The target was a DUF6916 domain-containing protein from Xanthomonadales.

Target sequence: MGETAVPEFSLALFEPLLGQVFRIGDGPQAVDARLVEANNLREAQGMGRLSRQFSLLWLGPHEANLAQGIYRVSHPSLPPLELFLVCLGPVAEGMRYEAVFT

Starting minibinder sequence: SIVMELKDLIDNILFVHVRHGKITEEEKQRIQEELDRRADEATSAEELLDVLDELERRFGDFMPVDLMREIEVLRRLARQ

Structure prediction before any mutation:
């Protein structure tokens, strides 16, 4: 088990960023998407510790067509993140993408 | 113990797949009972590695980065 000190991401880090635009991706297919939900899910054990699991939901452009997968997600107030994003499909306001933190 | 950590990993992977709509809560319960039993009944590293391989094969396409890393950590622990 290697251990670099990685910042611990919590729901409280993202709640002040609701409504703000994040960049998903880092190449020509990158999209800007607005963080619209930050939801508490549950507490659960993982690798010998109790953690707070939560989700983040972004709205991207209606035409966004990002496949599910791992993306660099960035915001000026945060260090770079690598997140697995799943497309939950469109709504009237745009295309929904979700990350779950465990 | 490694078995308890594997069961926690199974639960977390399945929870995410329910959240993403890939399985139902009822399906999660059935799959978790199956995999937990196999982890409890394992008598060798090979049997624990089989469960980890099954998790990756069945669920790896919809797996968050941290859960994929946990699979690899547990593989290494099982091989010790």
């Amino acid at each position: 088990m290697g251990e670099t000190a990685v910042p611990e991401f919590s729901l409280a880090l993202f709640e002040p960023l609701l409504g703000q635009v994040f960049r998903i991706g880092d190449g020509p297919q990158a999209v800007d998407a607005r963080l619209v939900e930050a939801n508490n899910l549950r507490e659960a054990q993982g690798m010998g510790r109790l953690s707070r699991q939560f989700s983040l939901l972004w709205l991207g452009p209606h035409e966004a067509n990002l496949a599910q997968g791992i993306y660099r997600v960035s915001h000026p107030s945060l260090p770079p993140l690598e997140l697995f994003l799943v497309c939950l499909g469109p709504v009237a306001e745009g295309m929904r993408y979700e990350a779950v933190f465990t | 113990s490694i078995v308890m950590e594997l069961k926690d990993l199974i639960d977390n992977i399945l929870f995410v797949h329910v959240r993403h709509g890939k399985i139902t809560e009822e399906e999660k319960q059935r799959i978790q009972e199956e995999l937990d039993r196999r982890a409890d009944e394992a008598t060798s590293a090979e049997e624990l590695l089989d469960v980890l391989d099954e998790l990756e094969r069945r669920f790896g396409d919809f797996m968050p980065v941290d859960l994929m890393r946990e699979i690899e950590v547990l593989r290494r622990l099982a091989r010790q």

All structures and effects on binding described here were predicted by computation, and none was measured in an experiment.

The first candidate carried the binder substitutions D11E, H20Y and M63F, and predicted affinity fell relative to the starting design, which remained the reference. On helix 1, Asp11 had formed a salt bridge with target Arg42. The longer glutamate lost it, the binder shifted, and its Asn12 lost hydrogen bonds to target Arg42 and the Gln45 backbone. These losses probably outweighed a new hydrogen bond from Tyr20 to target Glu98. Loop position 63 only grazed target Phe84 with either side chain.

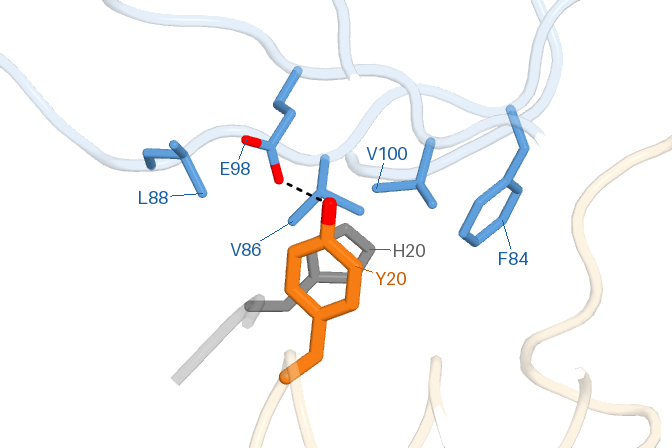
H20Y, with the old side chain in gray, the new one in orange, and target Phe84, Val86, Leu88, Glu98 and Val100 in blue. Dashes in these pictures mark polar contacts in a single prediction; the description keeps to bonds found in a majority of the models.

With E5G, N12T and F15W, predicted affinity fell sharply. Binder Asn12 had hydrogen-bonded to target Arg42, Gln53 and the Gln45 backbone, Phe15 had rested against target Leu41 and Arg42, and Glu5 had been peripheral. No reliable binding arrangement emerged, so new contacts could not be read. Threonine may have been too short to replace the amide, and glycine tends to destabilize helices.

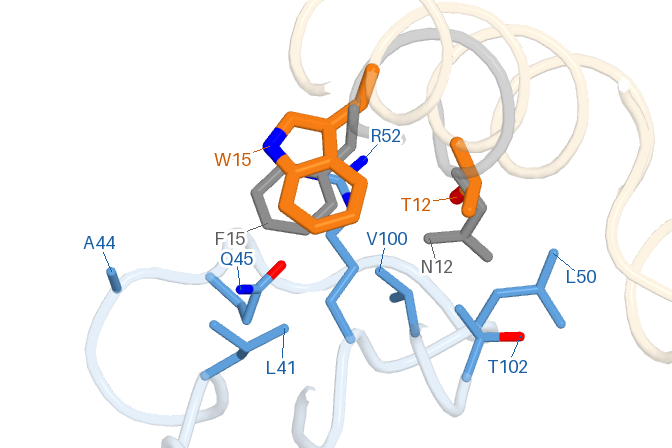
N12T and F15W near target residues including Leu41, Ala44, Gln45 and Val100.

H17Q and M68K raised predicted affinity, and this candidate became the reference. Neither position 17 on helix 1 nor position 68 on helix 4 touched the target consistently before or after, so the contacts did not explain the gain.

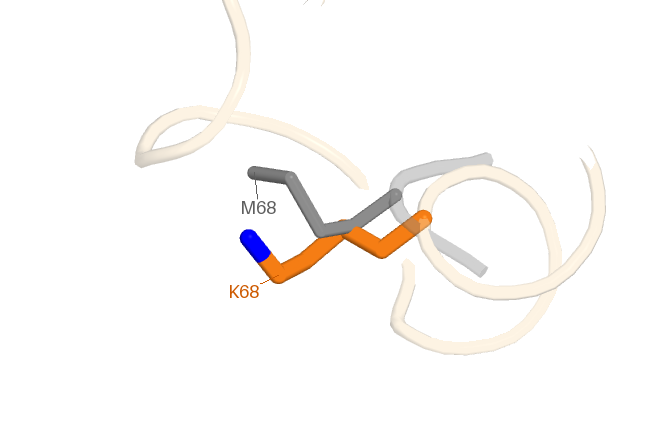
M68K, with no target residue near enough to be drawn.

The next candidate added D8L, D11Q and L74I, and predicted affinity dropped far below that of the new reference. Binder Asp8 had lain against target Gln45, and Leu74 against target Met47. The variant could not be placed with confidence. One plausible cause was that neutral glutamine could not sustain the salt bridge from position 11 to target Arg42.

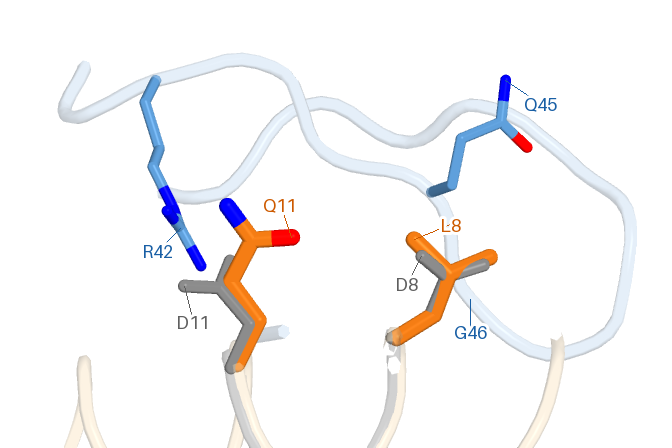
D8L and D11Q overlaid on the reference pose, beside target Arg42, Gln45 and Gly46.

Pairing D11W with E70I brought a large fall in predicted affinity. The binder adopted a different pose, in which Trp11 merely brushed target Thr102 and the salt bridge to target Arg42 was gone. Binder position 70, on helix 4, moved from target Met47 to the target's own Ile70. Trading acidic side chains for hydrophobic ones apparently removed support for the original orientation.

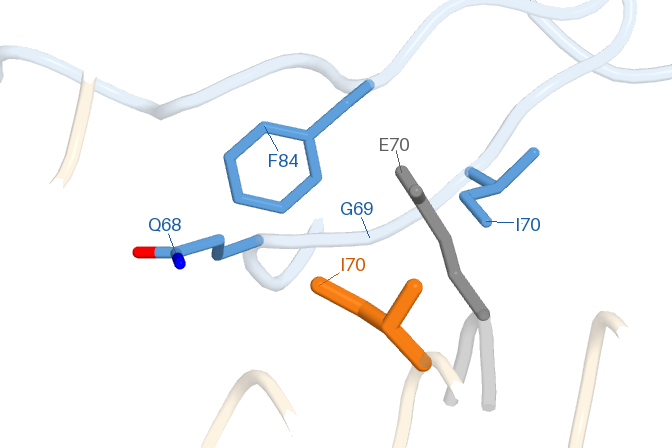
E70I with target Gln68, Gly69, Ile70 and Phe84, the earlier binder overlaid on the candidate's pose.

For D11K with N12Q, predicted affinity fell steeply. The complex was too uncertain to interpret, but the old contacts suggested a reason. Lysine put a positive charge where aspartate had paired with the target's positive Arg42. Glutamine kept the amide at position 12, but its extra methylene may have misaligned the hydrogen bonds.

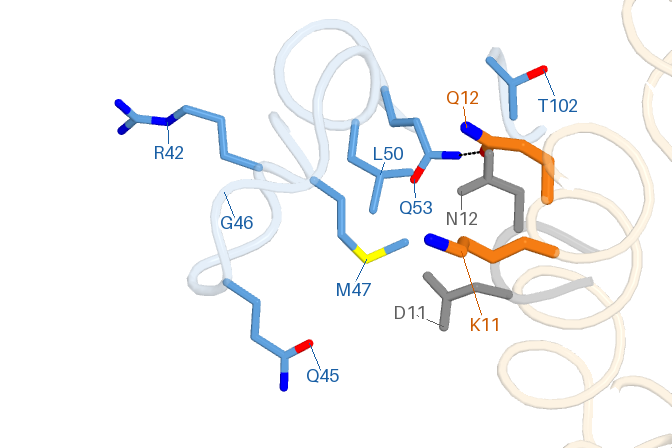
D11K and N12Q among target residues including Arg42, Gln45 and Gln53.

D8H, F15E and K22Y together greatly lowered predicted affinity. In the reference, binder Asp8 had touched target Gln45, Phe15 had covered target Leu41, and the loop residue Lys22 had hydrogen-bonded to target Gln68. All these contacts were put at risk together, and without a dependable pose their contributions could not be separated.

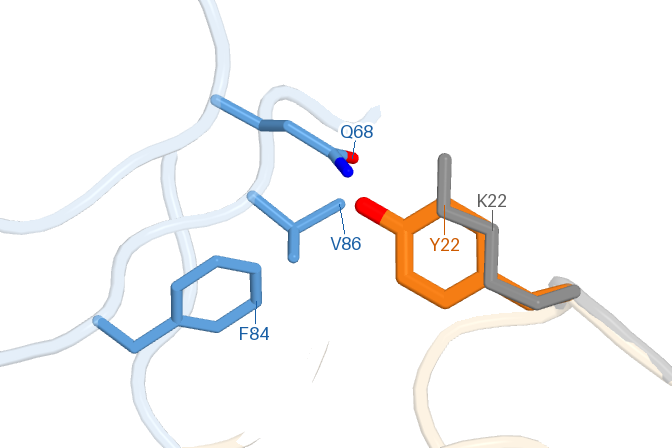
K22Y overlaid on the reference pose, near target Gln68, Phe84 and Val86.

When F15E was combined with E70N, predicted affinity again fell a long way. No trustworthy pose showed what became of the contact between binder position 70 and target Met47. At position 15, a carboxylate was probably a poor replacement for a ring that had lain on target Leu41 and Arg42. Even with an arginine nearby, burying a charge against leucine is costly.

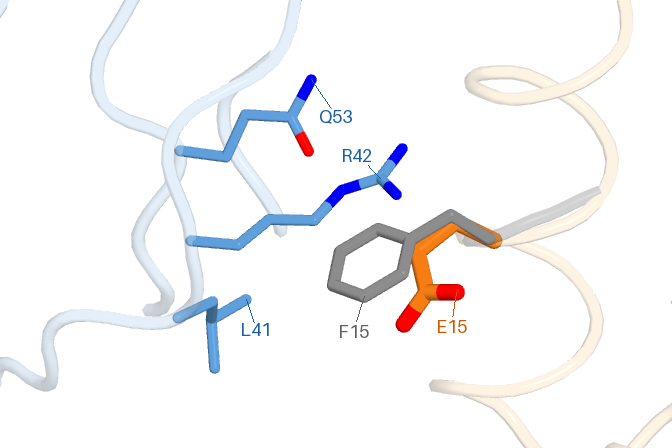
F15E overlaid on the reference pose, with target Leu41, Arg42 and Gln53.

A candidate bearing D11Y, F15W and L67S showed a large drop in predicted affinity. Tyr11 reached target Glu43 and Leu50 in place of Arg42, while Trp15 lay against target Leu41, Gln53 and Val100. Ser67 hydrogen-bonded to target Thr102, which leucine had simply touched. The binder shifted, however, and its Asn12 lost the bonds to target Arg42 and the Gln45 backbone. The bulkier rings seemed to gain their contacts at the expense of a more valuable polar network.

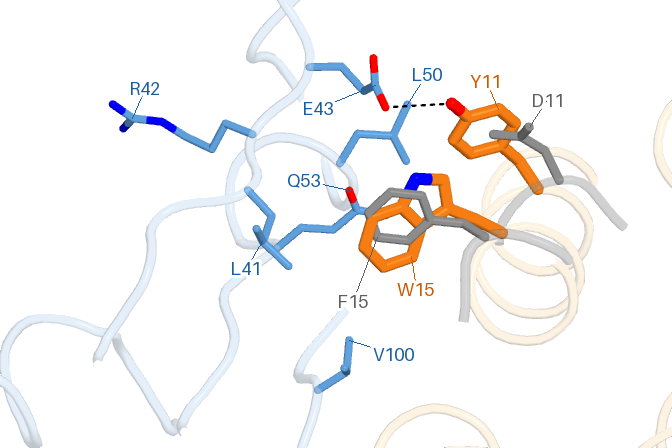
D11Y and F15W with target Leu41, Arg42, Glu43, Leu50, Gln53 and Val100.

With H20Y, D66Q and L67N, predicted affinity rose, and all three were carried forward in the new reference. His20 had lain against target Phe84 and Val86, whereas Tyr20 contacted target Val86 and Val100 and hydrogen-bonded to Glu98. A ring tipped with a hydroxyl suits such a nonpolar patch with an acidic edge. On helix 4, Gln66 reached target Val6, where Asp66 had lacked a stable partner in the preceding reference, and Asn67 replaced leucine's packing against target Thr102 with a hydrogen bond. Binder Phe62 and Val65 also gained packing, although Arg19 lost its bond to target Ser55. No single substitution could be given the credit.

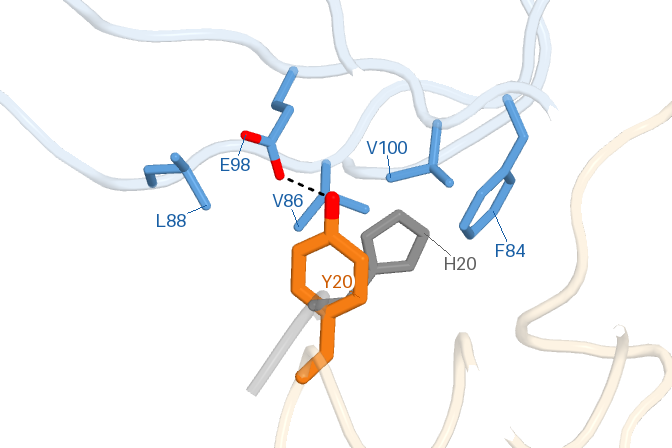
H20Y beside target Phe84, Val86, Leu88, Glu98 and Val100.

Introducing N12I and F15Y sent predicted affinity sharply down, and no convincing pose was found. The isoleucine side chain could not form the hydrogen bonds that Asn12 had made to target Arg42, Gln53 and Gln45, a likely source of the loss. Whether position 15 could have accepted an extra hydroxyl near target Leu41 remained unresolved.

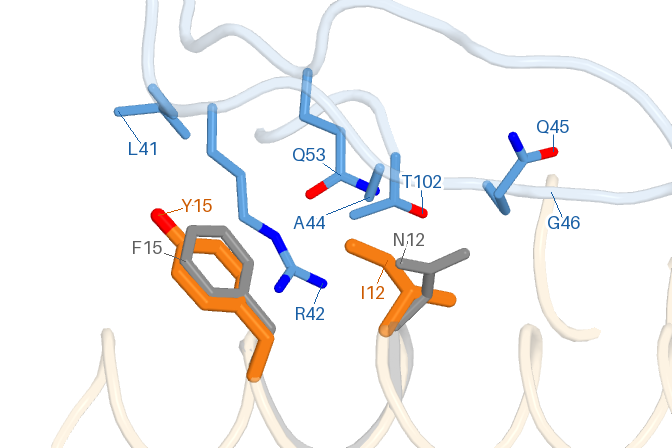
N12I and F15Y overlaid on the reference pose, with target residues including Leu41, Arg42, Gln45 and Gln53.

F15Q and N67T produced a steep fall in predicted affinity. Thr67 preserved the hydrogen bond to target Thr102, while Gln15 still touched target Arg42 but no longer Leu41. This pointed to lost hydrophobic packing at position 15 as the likelier cause.

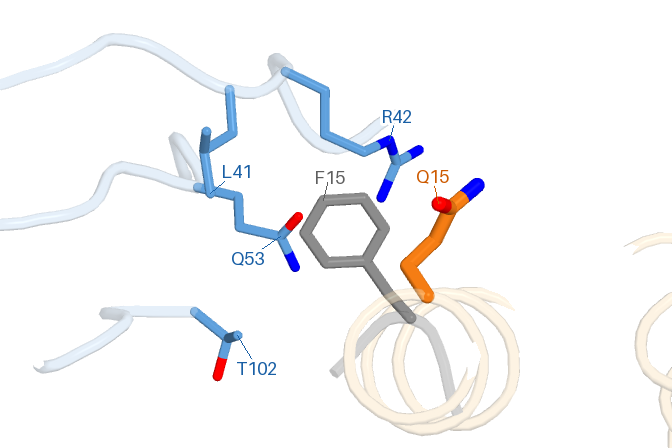
F15Q with target Leu41, Arg42, Gln53 and Thr102.

After Q66E and N67L, predicted affinity fell. Glu66 gave up the contact with target Val6 and only skimmed Phe101, and the restored Leu67 touched target Thr102 without a hydrogen bond. Binder Val65 also lost its packing against target Leu83. Because Tyr20 was still present, the result suggested that the neutral amides at 66 and 67 were useful, singly or together.

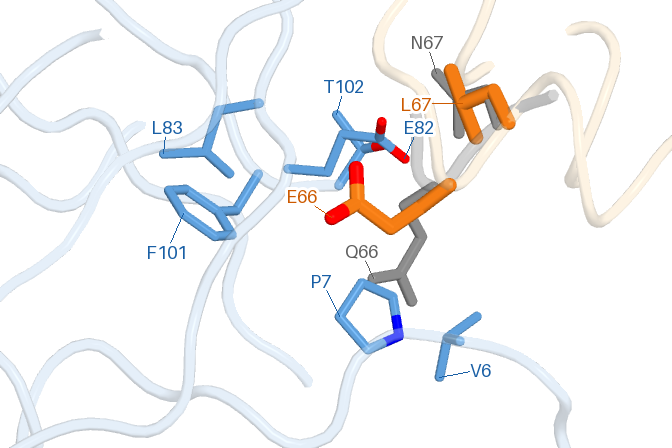
Q66E and N67L near target residues including Val6, Leu83, Phe101 and Thr102.

The combination of D11A and R19I lowered predicted affinity substantially. It removed the salt bridges from binder Asp11 to target Arg42 and from binder Arg19 to target Glu98. Ala11 found no lasting partner, Ile19 settled against target Val100, and binder Asn12 lost its bond to target Arg42. New contacts elsewhere, including a salt bridge from binder Asp8 to target Arg49, evidently did not compensate.

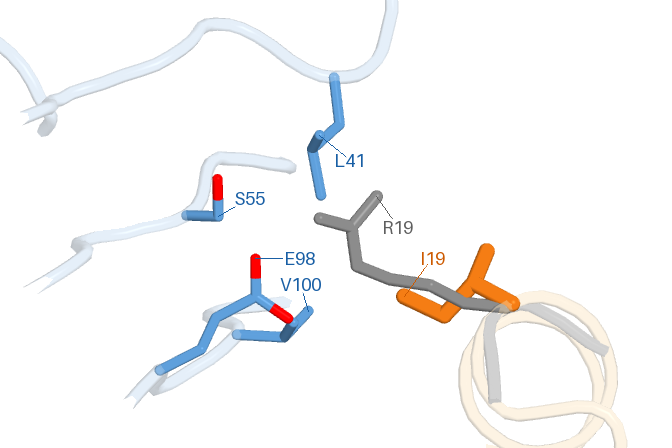
R19I with target Leu41, Ser55, Glu98 and Val100.

R19Y with Y20H left predicted affinity essentially unchanged, and the reference was kept. Tyr19 gave up arginine's salt bridge but retained contact with target Leu41, added Val100, and hydrogen-bonded to Ser55 and Glu98. His20 lost target Val100 while keeping Val86 and the bond to Glu98. The pair seemed to redistribute similar work, implying that a positive charge at 19 was not essential.

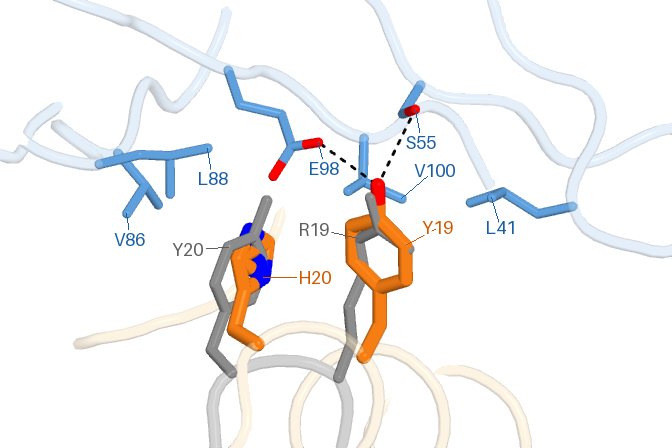
R19Y and Y20H facing target Leu41, Ser55, Val86, Leu88, Glu98 and Val100.

In the candidate with E5D and P64K, predicted affinity fell heavily. Asp5 kept the contact with target Met47 and added a hydrogen bond to the Gly48 backbone. Lys64 lay against target Val100 and Thr102, where proline had made only glancing contact with the target. Apart from binder Val65 losing target Leu83, the contacts offered little explanation. The rigid proline may have helped shape the loop leading into helix 4.

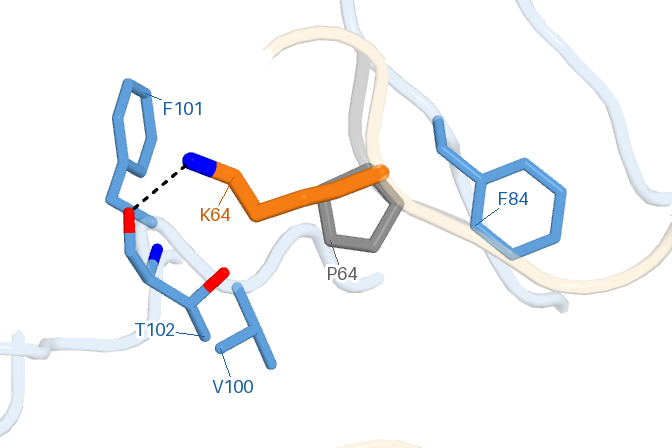
P64K with target Phe84, Val100, Phe101 and Thr102.

D8Q, F15S and E70V led to a large decline in predicted affinity, with no reliable placement of the binder. The original residues had contacted the target at Gln45, at Leu41 and Arg42, and at Met47, respectively. Small, polar serine probably could not cover the surface that Phe15 had occupied, though the other substitutions may have contributed.

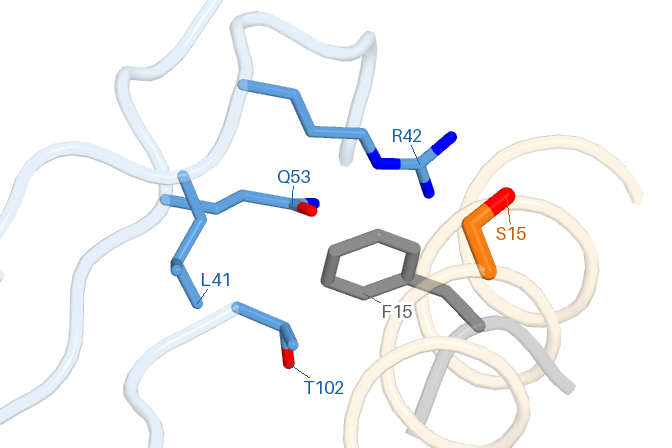
F15S overlaid on the reference pose, beside target Leu41, Arg42, Gln53 and Thr102.

The best design overall was the reference carrying H17Q, H20Y, D66Q, L67N and M68K. Its predicted affinity was far above that of the starting design, and its interface was modelled with confidence.

Final sequence: SIVMELKDLIDNILFVQVRYGKITEEEKQRIQEELDRRADEATSAEELLDVLDELERRFGDFMPVQNKREIEVLRRLARQ

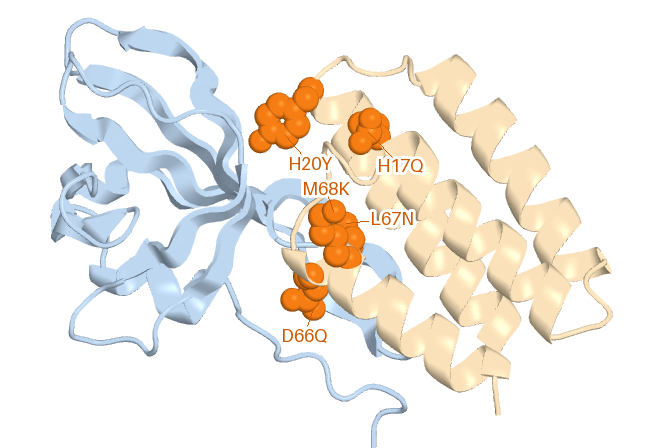
The whole final complex, with the target in pale blue, the binder in pale orange, and side chains that differ from the start as orange spheres.

For this target, the predictions favored a helix 1 with aspartate at 11 to pair with target Arg42, asparagine at 12 to hydrogen-bond to target Arg42, Gln53 and the Gln45 backbone, and phenylalanine at 15 to cover target Leu41 and Arg42. Every candidate that altered any of these lost predicted affinity, even with conservative replacements, although none was changed alone. At binder positions 19 and 20, the preference was for side chains that combined packing with a polar link to target Glu98. Arginine followed by tyrosine served about as well as tyrosine followed by histidine.

On helix 4, the predictions favored glutamine at 66 near target Val6 together with asparagine at 67 bonded to target Thr102. Binder Gln17 and Lys68 were favored as a pair for unclear reasons, though Lys68 did rest against target Ile70 in the final model. Further contacts came from binder Phe62 on target Phe84 and Val86, Val65 on target Ile70 and Leu83, Arg69 paired with target Glu82, and Glu70, Val73 and Leu74 around target Met47. Their individual importance was not tested.

The predictions argued against removing or reversing the charge at binder position 11, changing the length or polarity of residue 12, and placing polar or bulkier residues at 15. More tentatively, they favored keeping binder Glu5 and Pro64. Extra contacts did not raise predicted affinity when they came with a disturbed network around target Arg42.